Mutations in an antibody Fv modelled against a LysR family regulator

The target was a LysR family transcriptional regulator from Pseudomonadota.

Target sequence, possibly a single domain of the protein: MDSLTSLTSFVRTAETLSFVQAARLLGISASAVGKNVARLEHKLGVRLFNRSTRNVSLTPEGAAFLTRCQSILEQIQEAESRADQQSLTAHRQTEDFTARHWLPPVAPRPHRL

Starting Fv, with heavy (H:) and light (L:) chains each numbered sequentially: VH: EVQLQESGPSLVKPSQTLSLTCSVTGDTKYFPSWSWIRKFPGNKLEYMGYILYDGYTDYHPSLKSRISITRDTSKNQHYLQLSSVTTEDTATYYCANFNLDYWGEGTLVTVSA VL: DIVLTQSPATLSVTPGDSVSLSCRASQSVDDELHWYQQKSHESPRLLIKYASELASGIPSRFSGSGSGTDFTLSINSVETEDFGMYFCQQRSGLLATFGGGTKLEIK

Structure prediction before any mutation:
């Protein structure tokens, strides 16, 4: 029950519509992603995805819940940004939510860049 | 379902930055992630890269030094910037959803002195 | 890097002919191989997803087969509206790649 892990598994699956692709982004197995999403669905009492055969798509409940998750993740990013702002001098910058990741992606590019 | 529309200049001079906007309408809450693709003269398609809801991006290896994909979720828009263009960047540019189910109409950009 | 090789580059046929277009991947993409059609002055249109599943609204004269590295798009009894470009596309990783395309043209 790591709620953040279940939320991130759900969000990455919704973005890619693929448990395999979400697993690549998260650096865990596709089986683990599927279990995290199923656990979240069980806790919420709703289906978040349609999983007929090979296709994954959001249910209406899934789309509504994604909007809530995005708001939560934006608030986490805002909280982190305010902490960084305390360490910056008088320089202020309007920060794009997309410039701050609540979960580091598993990326093929070198981290030094 | 969503509808996508590219906009921006059709003519760009060498060494300048190409900037394009994709505007998205329809059921946007079901599609949080976006792609850019281009088609060269001679009918070769190149997948340029993608952006996820949280701002994570990845790009075609040959473009990484000069490409930027960004977004503004409040406007349902995402943007392509390609710096230091040459005549070899002349192409029709498409935006699409992450899974490439829905494509914009495409916009021809010519790089010419 | 996964390379998709399409053959032939050009296929000249008469309407009513049946044809097959080939796509070969440099390494296995399992069933993550999709086919697109692009007619003149149009955007690409998804025809086949996951190697063999007909996309919504696509005529049944189109079919796909294959898995792993070798894939085929078949058109049974080509119609005049079918002429144009055909691309395969793989998504076994997060970055898609496209084949070089096959031009289907009238003989």
């Amino acid at each position: 029950m790591d709620s953040l892990t279940s939320l991130t598994s759900f969000v990455r699956t919704a973005e890619t519509l693929s448990f395999v692709q979400a697993a690549r982004l998260l650096g865990i197995s596709a089986s683990a992603v599927g279990k995290n999403v199923a656990r979240l669905e069980h806790k919420l009492g709703v289906r978040l995805f349609n999983r007929s055969t090979r296709n994954v798509s959001l249910t209406p409940e899934g789309a509504a819940f994604l909007t809530r998750c995005q708001s939560i993740l934006e608030q986490i990013q805002e909280a982190e940004s305010r902490a960084d702002q305390q360490s910056l001098t008088a320089h202020r910058q309007t920060e794009d939510f997309t410039a701050r990741h609540w979960l580091p992606p598993v990326a093929p590019r070198p981290h030094r860049l | 379902e969503v509808q996508l529309q590219e906009s921006g200049p059709s003519l760009v001079k060498p060494s300048q930055t190409l900037s394009l906007t994709c505007s998205v309408t329809g059921d946007t809450k079901y599609f949080p992630s976006w792609s850019w693709i281009r088609k060269f003269p001679g009918n070769k398609l190149e997948y340029m890269g993608y952006i996820l809801y949280d701002g994570y991006t990845d790009y075609h290896p040959s473009l990484k030094s000069r490409i930027s994909i960004t977004r503004d979720t409040s406007k349902n828009q995402h943007y392509l910037q390609l710096s230091s263009v040459t005549t070899e960047d002349t192409a029709t540019y498409y935006c699409a959803n992450f899974n490439l189910d829905y494509w914009g109409e495409g916009t021809l950009v010519t790089v010419s002195a | 890097d996964i390379v998709l090789t399409q053959s032939p580059a050009t296929l000249s046929v008469t309407p009513g002919d049946s044809v097959s277009l080939s796509c070969r991947a440099s390494q296995s993409v399992d069933d993550e191989l999709h086919w697109y059609q692009q007619k003149s002055h149009e955007s690409p249109r998804l025809l086949i997803k996951y190697a063999s599943e007909l996309a919504s609204g696509i005529p049944s004269r189109f079919s796909g087969s294959g898995s792993g590295t070798d894939f085929t798009l078949s058109i049974n009894s080509v119609e005049t509206e079918d002429f144009g470009m055909y691309f395969c596309q793989q998504r076994s990783g997060l970055l898609a790649t496209f084949g070089g395309g096959t031009k289907l043209e009238i003989k």

All structures and binding effects described here were predicted by computation, not measured in a laboratory.

The first mutant, H:Ser33Phe in CDR-H1, was a far poorer predicted binder than the starting design. The small serine had rested against target Glu15, whereas with phenylalanine the complex could not be modelled with confidence. A large, nonpolar ring probably fitted badly so close to an acidic residue. The starting sequence remained the working design.

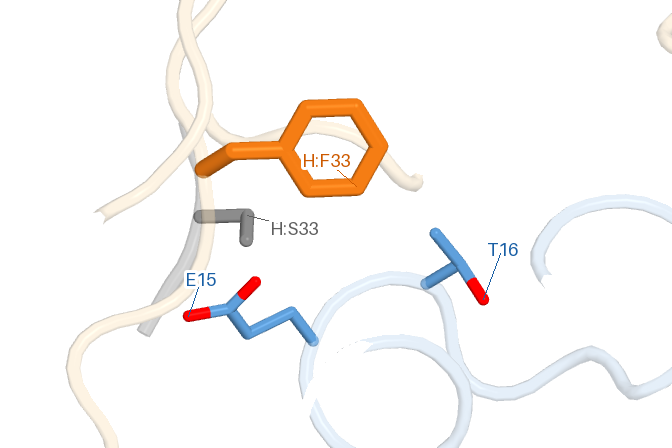
H:Ser33Phe beside target Glu15 and Thr16, with the old side chain in gray, the new one in orange and the target residues in blue. The close-ups each come from a single predicted structure, whose polar contacts are dashed; the discussion ignores those that don't recur across predictions.

H:Lys29Val, in the same loop, also gave a much poorer predicted binder. Lysine had packed against target Ala63, and the valine mutant had no reliable placement on the target. Although lysine ends in a charge, its long hydrocarbon stem can cover a nonpolar surface, and short, branched valine may have lacked the reach to do so.

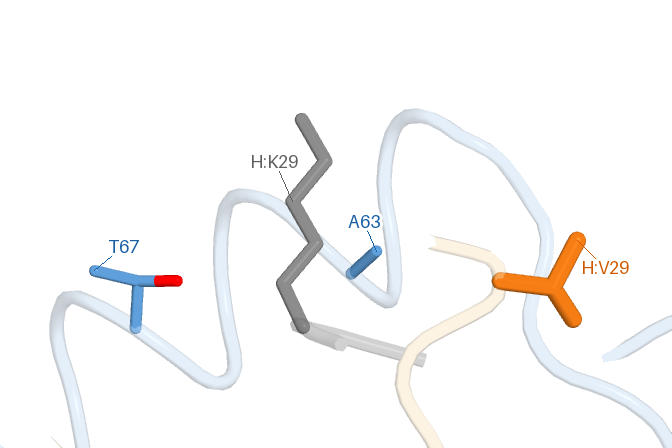
H:Lys29Val with target Ala63 and Thr67.

In CDR-L3, L:Gly93Tyr made the Fv a far poorer predicted binder. The glycine backbone had formed a hydrogen bond to target Gln21, but no dependable binding mode emerged with tyrosine. Having no side chain, glycine lets a loop turn tightly and approach its partner closely, and a bulky ring could have hindered either.

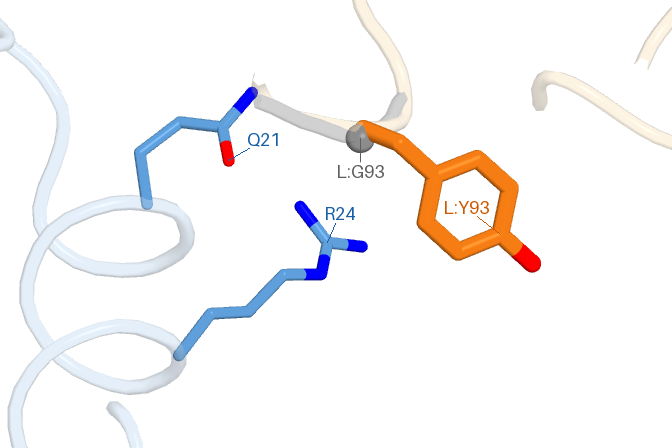
L:Gly93Tyr with target Gln21 and Arg24.

The CDR-H2 mutant H:Gly55Ile was a much poorer predicted binder than the working design. This glycine had made no consistent contact with the target, and the mutant's position was uncertain, so contacts did not explain the result. One possibility was that isoleucine, with its restricted backbone angles, distorted the turn carrying the neighbouring interface residues.

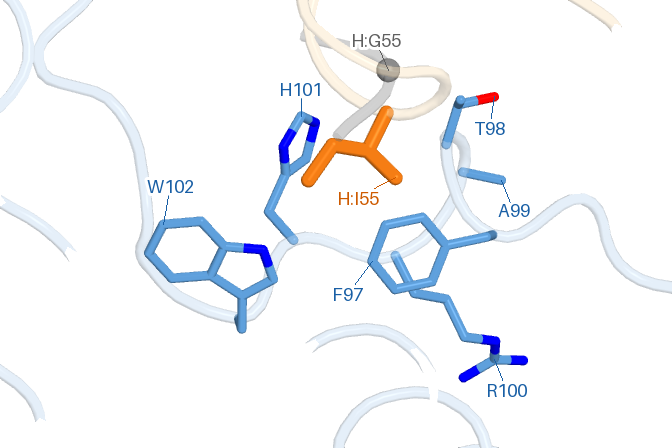
H:Gly55Ile with the target segment from Phe97 to Trp102.

Back in CDR-H1, H:Ser33Asn produced a far poorer predicted binder. Where serine had sat against target Glu15, the model offered no trustworthy arrangement for asparagine. Asparagine is polar and only modestly larger than serine, so this result, together with that for phenylalanine, suggested that the site had little spare room and that polarity alone was not enough.

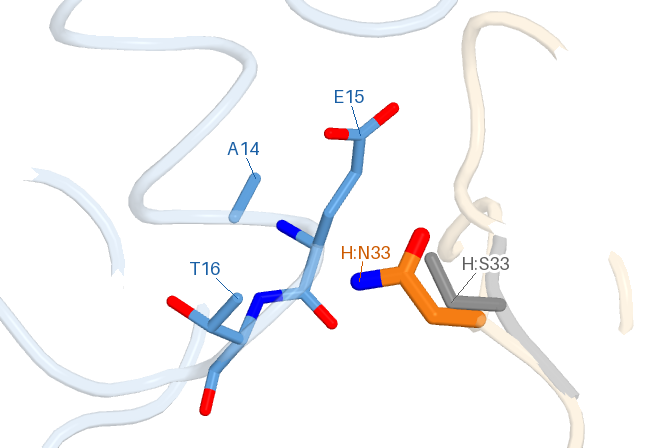
H:Ser33Asn near target Ala14, Glu15 and Thr16.

With H:Leu52Lys in CDR-H2, the Fv became a much poorer predicted binder. Leucine had lain against both Glu15 and Leu25 of the target, and the lysine mutant could not be placed reliably. A positive charge near a glutamate can look attractive, but here it apparently could not replace a branched, hydrophobic side chain fitted against another leucine.

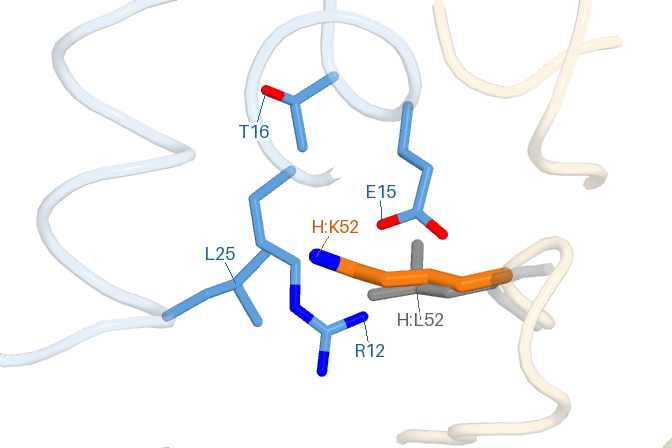
H:Leu52Lys among target Arg12, Glu15, Thr16 and Leu25.

L:Leu94Pro, in CDR-L3, was about as good a predicted binder as the working design. Leucine had packed against target Gln21 and Leu25. Proline leaned on target Arg24 instead and made a backbone hydrogen bond to it, while L:Ser92 lost its own backbone bond to that arginine. The loop seemed to have traded one set of contacts for another of similar worth, and leucine was retained.

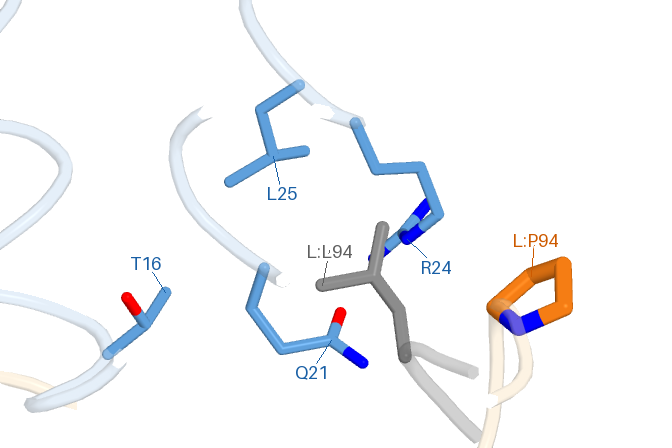
L:Leu94Pro with target Thr16, Gln21, Arg24 and Leu25.

H:Tyr56Ile, in CDR-H2, yielded a better predicted binder. Tyrosine had rested on target Leu25 and Ala107, whereas isoleucine only grazed target Arg12, and nearby H:Tyr53 gained packing against target Val11. Since the new side chain touched so little, its own contacts hardly accounted for the gain. Removing the large ring may have let the rest of the loop settle more favorably. This mutant became the working design, and H:Ile56 was carried forward.

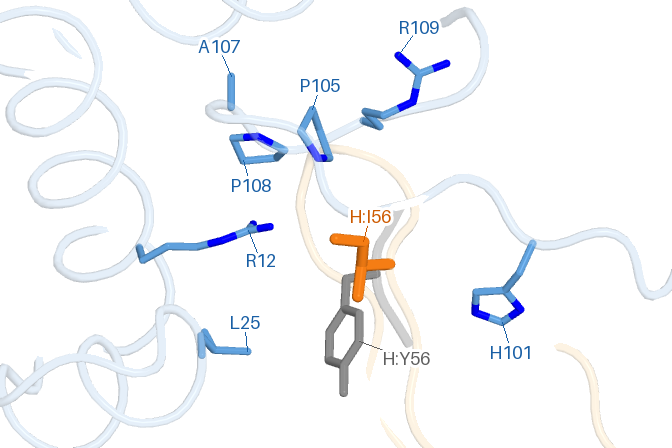
H:Tyr56Ile with target residues including Arg12, Leu25 and Ala107.

Against that new working design, L:Leu94Phe was a far poorer predicted binder. The CDR-L3 leucine now touched target Gln21, Arg24 and Leu25, but phenylalanine left the complex poorly defined. Both side chains are hydrophobic, which pointed to size or shape as the problem: a broad, rigid ring may not have fitted against this stretch of target helix.

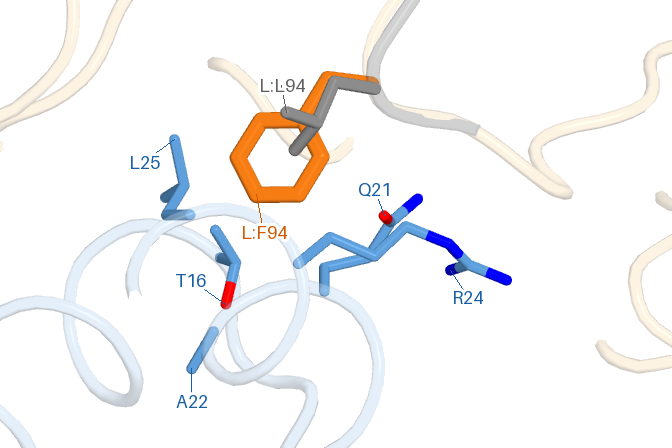
L:Leu94Phe near target Gln21, Ala22, Arg24 and Leu25.

A much poorer predicted binder also came from H:Tyr50Ser, at the start of CDR-H2. Tyrosine had only brushed target Leu25, yet the serine mutant had no convincing bound position. So slight a contact did not explain so large a loss. The ring may have mattered mainly within the antibody, supporting the loops that faced the target.

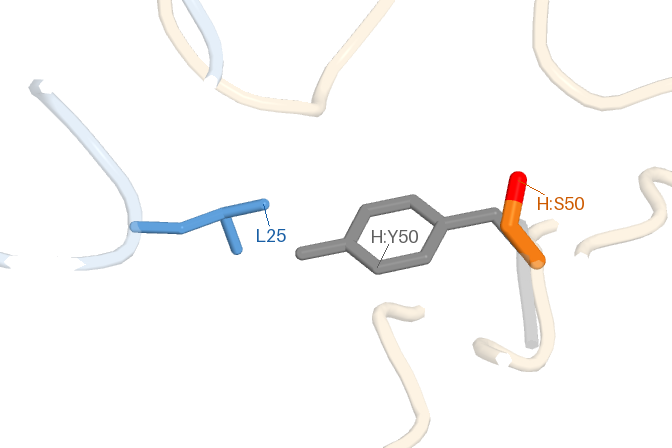
H:Tyr50Ser with target Leu25.

H:Tyr30His, in CDR-H1, left the Fv a poorer predicted binder. Tyrosine had covered target Leu58 and Ala63, while histidine reached only Ala63. The Fv shifted, parting H:Lys29 from target Ala63 and H:Pro32 from target Leu66. H:Ser33 moved its hydrogen bond from the backbone of target Glu15 to the side chain, and L:Ser52 gained one to target Arg54. These polar contacts apparently did not make up for the nonpolar packing lost with the smaller ring.

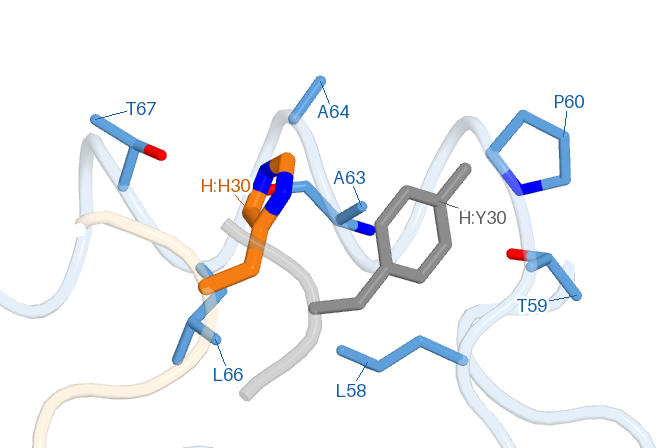
H:Tyr30His with target residues including Leu58, Pro60, Ala63 and Leu66.

Two residues along, H:Pro32His gave a far poorer predicted binder. Proline had nestled against target Glu15 and Leu66, and no confident complex was obtained with histidine. Proline supplies a compact nonpolar surface and also stiffens the backbone, so the mutation could have both crowded the site and loosened CDR-H1.

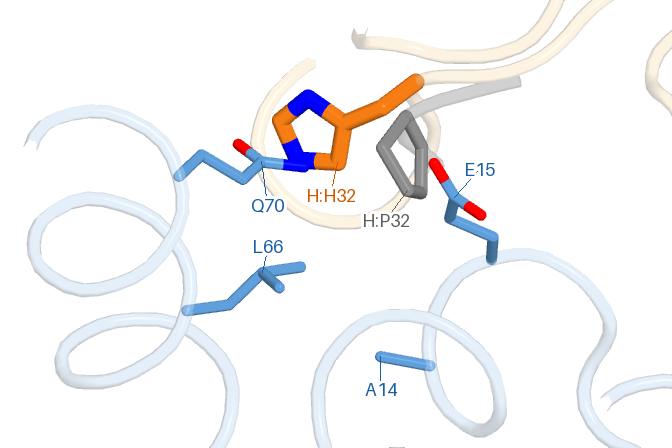
H:Pro32His among target Ala14, Glu15, Leu66 and Gln70.

The mutant L:Leu94Arg was likewise a much poorer predicted binder. Leucine's contacts with target Gln21, Arg24 and Leu25 gave way to an uncertain binding mode. Arginine would have brought a long, positively charged side chain close to a target arginine, probably adding repulsion to crowding. With proline tolerated and phenylalanine not, this CDR-L3 position appeared to suit compact, nonpolar residues.

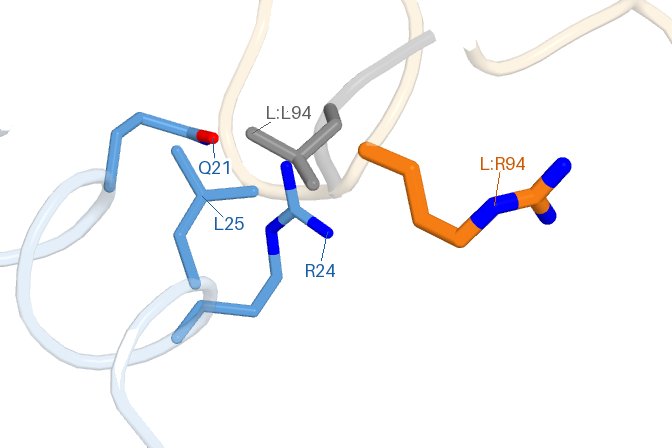
L:Leu94Arg with target Gln21, Arg24 and Leu25.

In CDR-L1, L:Asp31Asn resulted in a poorer predicted binder. Aspartate had formed a salt bridge with Arg54 in a target loop, and asparagine kept only a glancing contact with it. Because the two side chains are nearly the same size and shape, the comparison pointed fairly directly to the negative charge as the useful feature.

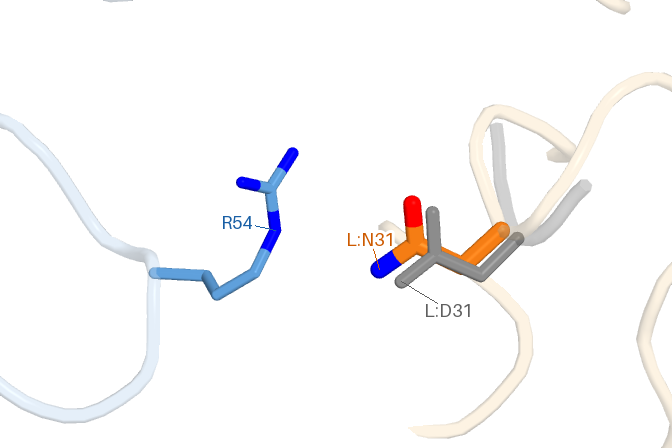
L:Asp31Asn beside target Arg54.

H:Phe98Leu, in CDR-H3, was a poorer predicted binder too. Phenylalanine had packed against target Thr16, but leucine met target Glu15 as the Fv changed position. H:Ser33 gained a hydrogen bond to that glutamate, and H:Tyr53 came against target Arg12. Meanwhile H:Lys29, H:Tyr30 and H:Pro32 lost their packing on target Ala63, Leu58 and Glu15, respectively. The aromatic ring may therefore have helped to seat the whole Fv, including the neighbouring CDR-H1.

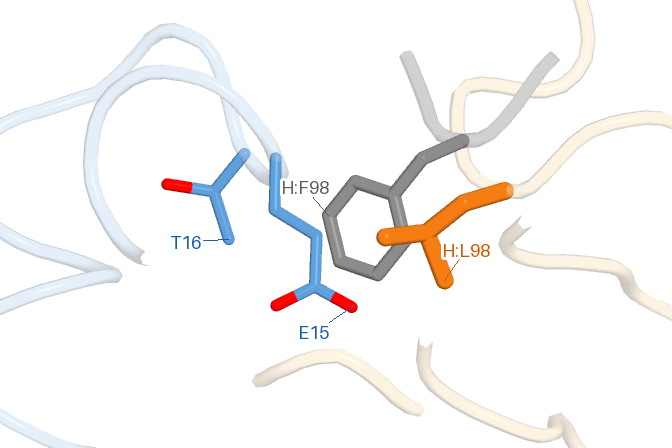
H:Phe98Leu with target Glu15 and Thr16.

Introducing L:Gly93Asn into CDR-L3 made for a poorer predicted binder. Glycine's backbone hydrogen bond to target Gln21 disappeared, and asparagine merely skimmed target Gln21 and Arg24. The penalty was milder than tyrosine's had been in the starting design, consistent with a position that preferred no side chain and suffered more from a larger one.

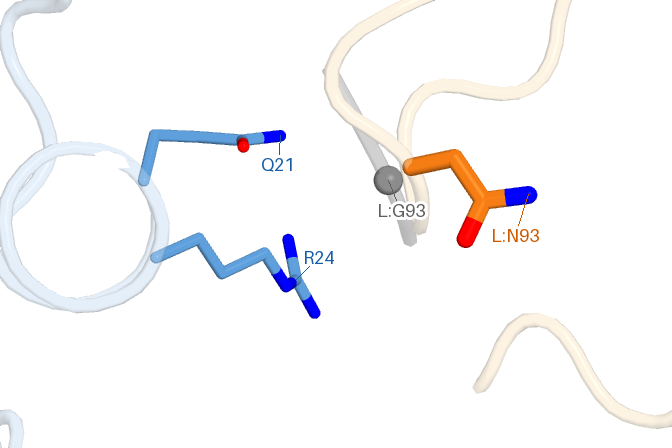
L:Gly93Asn near target Gln21 and Arg24.

H:Tyr30Phe, in CDR-H1, proved a far poorer predicted binder. Tyrosine had lain on target Leu58 and Ala63, yet removing just its hydroxyl left no reliably modelled complex. Those packing contacts did not explain the loss, since phenylalanine keeps the ring. Histidine had cost less, so a polar group on the ring may have mattered, although no hydrogen bond from this tyrosine to the target was seen.

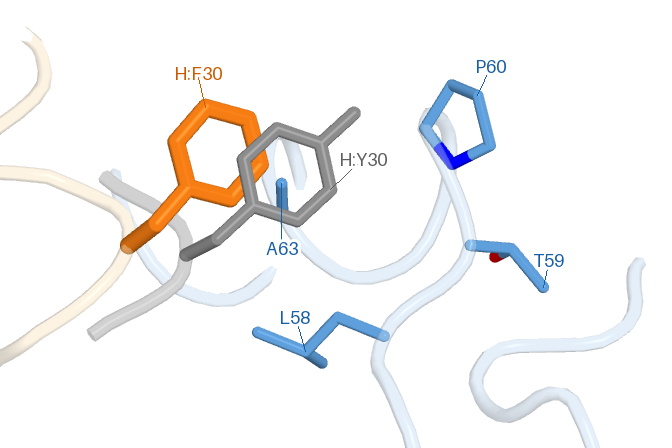
H:Tyr30Phe with target Leu58, Thr59, Pro60 and Ala63.

With H:Asp54Ser in CDR-H2, the Fv was a far better predicted binder. Aspartate had made a salt bridge with target Arg12, but it had also sat near the like charge of target Glu15. Serine hydrogen-bonded to both and added a backbone hydrogen bond to Glu15. The Fv shifted, so that H:Tyr53 gained packing on target Leu66 and left target Val11, while H:Pro32 and H:Ser33 stopped packing against Glu15. A neutral hydroxyl can both accept and donate hydrogen bonds, and these bonds, with the relief of repulsion, probably outweighed the lost salt bridge. The mutation was kept in the working design.

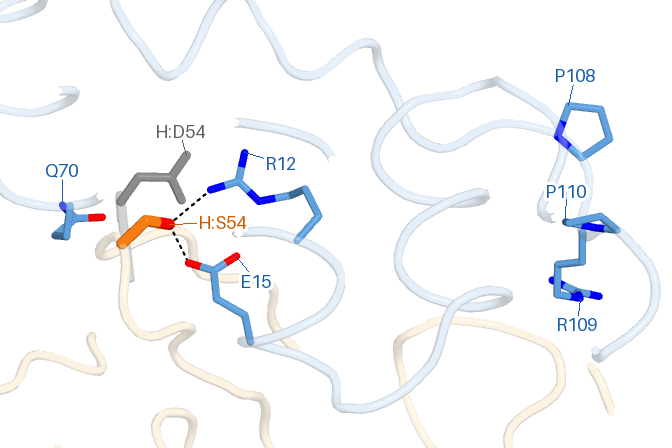
H:Asp54Ser with target residues including Arg12, Glu15 and Gln70.

The best design of the series thus carried H:Tyr56Ile and H:Asp54Ser. It was a far better predicted binder than the starting Fv, and its interface was modelled with confidence.

Final sequence: VH: EVQLQESGPSLVKPSQTLSLTCSVTGDTKYFPSWSWIRKFPGNKLEYMGYILYSGITDYHPSLKSRISITRDTSKNQHYLQLSSVTTEDTATYYCANFNLDYWGEGTLVTVSA VL: DIVLTQSPATLSVTPGDSVSLSCRASQSVDDELHWYQQKSHESPRLLIKYASELASGIPSRFSGSGSGTDFTLSINSVETEDFGMYFCQQRSGLLATFGGGTKLEIK

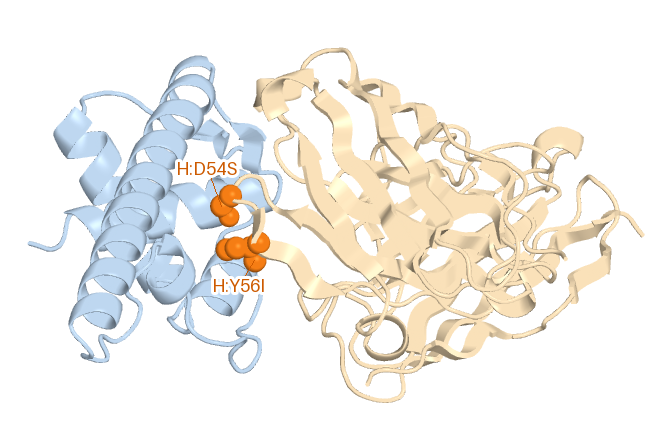
The whole final complex, with the target in pale blue, the binder in pale orange and the side chains of H:Ser54 and H:Ile56 as orange spheres.

Taken together, the predictions favored uncharged side chains around target Arg12 and Glu15. Small, polar H:Ser54 bonded to both, H:Ser33 bonded to the Glu15 backbone, and hydrophobic H:Leu52 spanned target Glu15 and Leu25. Beside them, H:Tyr53 covered target Glu15, Leu66 and Gln70, while H:Ile56, preferred over tyrosine, packed against Arg12. The nonpolar target surface of Leu58, Pro60, Ala63 and Leu66 was best met by long H:Lys29, H:Tyr30 with its hydroxyl, and rigid H:Pro32. At target Thr16, the models favored aromatic H:Phe98, with H:Asn99 bonding to the target backbone.

On the light chain, the predictions favored a negative charge at L:Asp31 facing target Arg54, with L:Tyr50 and L:Lys49 also touching that loop. Along target Gln21, Arg24 and Leu25, they favored backbone hydrogen bonds from L:Ser92 and L:Gly93, and a compact nonpolar residue such as L:Leu94. The changes to avoid, according to the models, were added bulk at H:Pro32, H:Ser33, H:Gly55, L:Gly93 or L:Leu94, loss of the ring at H:Tyr50 or H:Phe98, and charge beside target Glu15, whether from H:Lys52 or H:Asp54.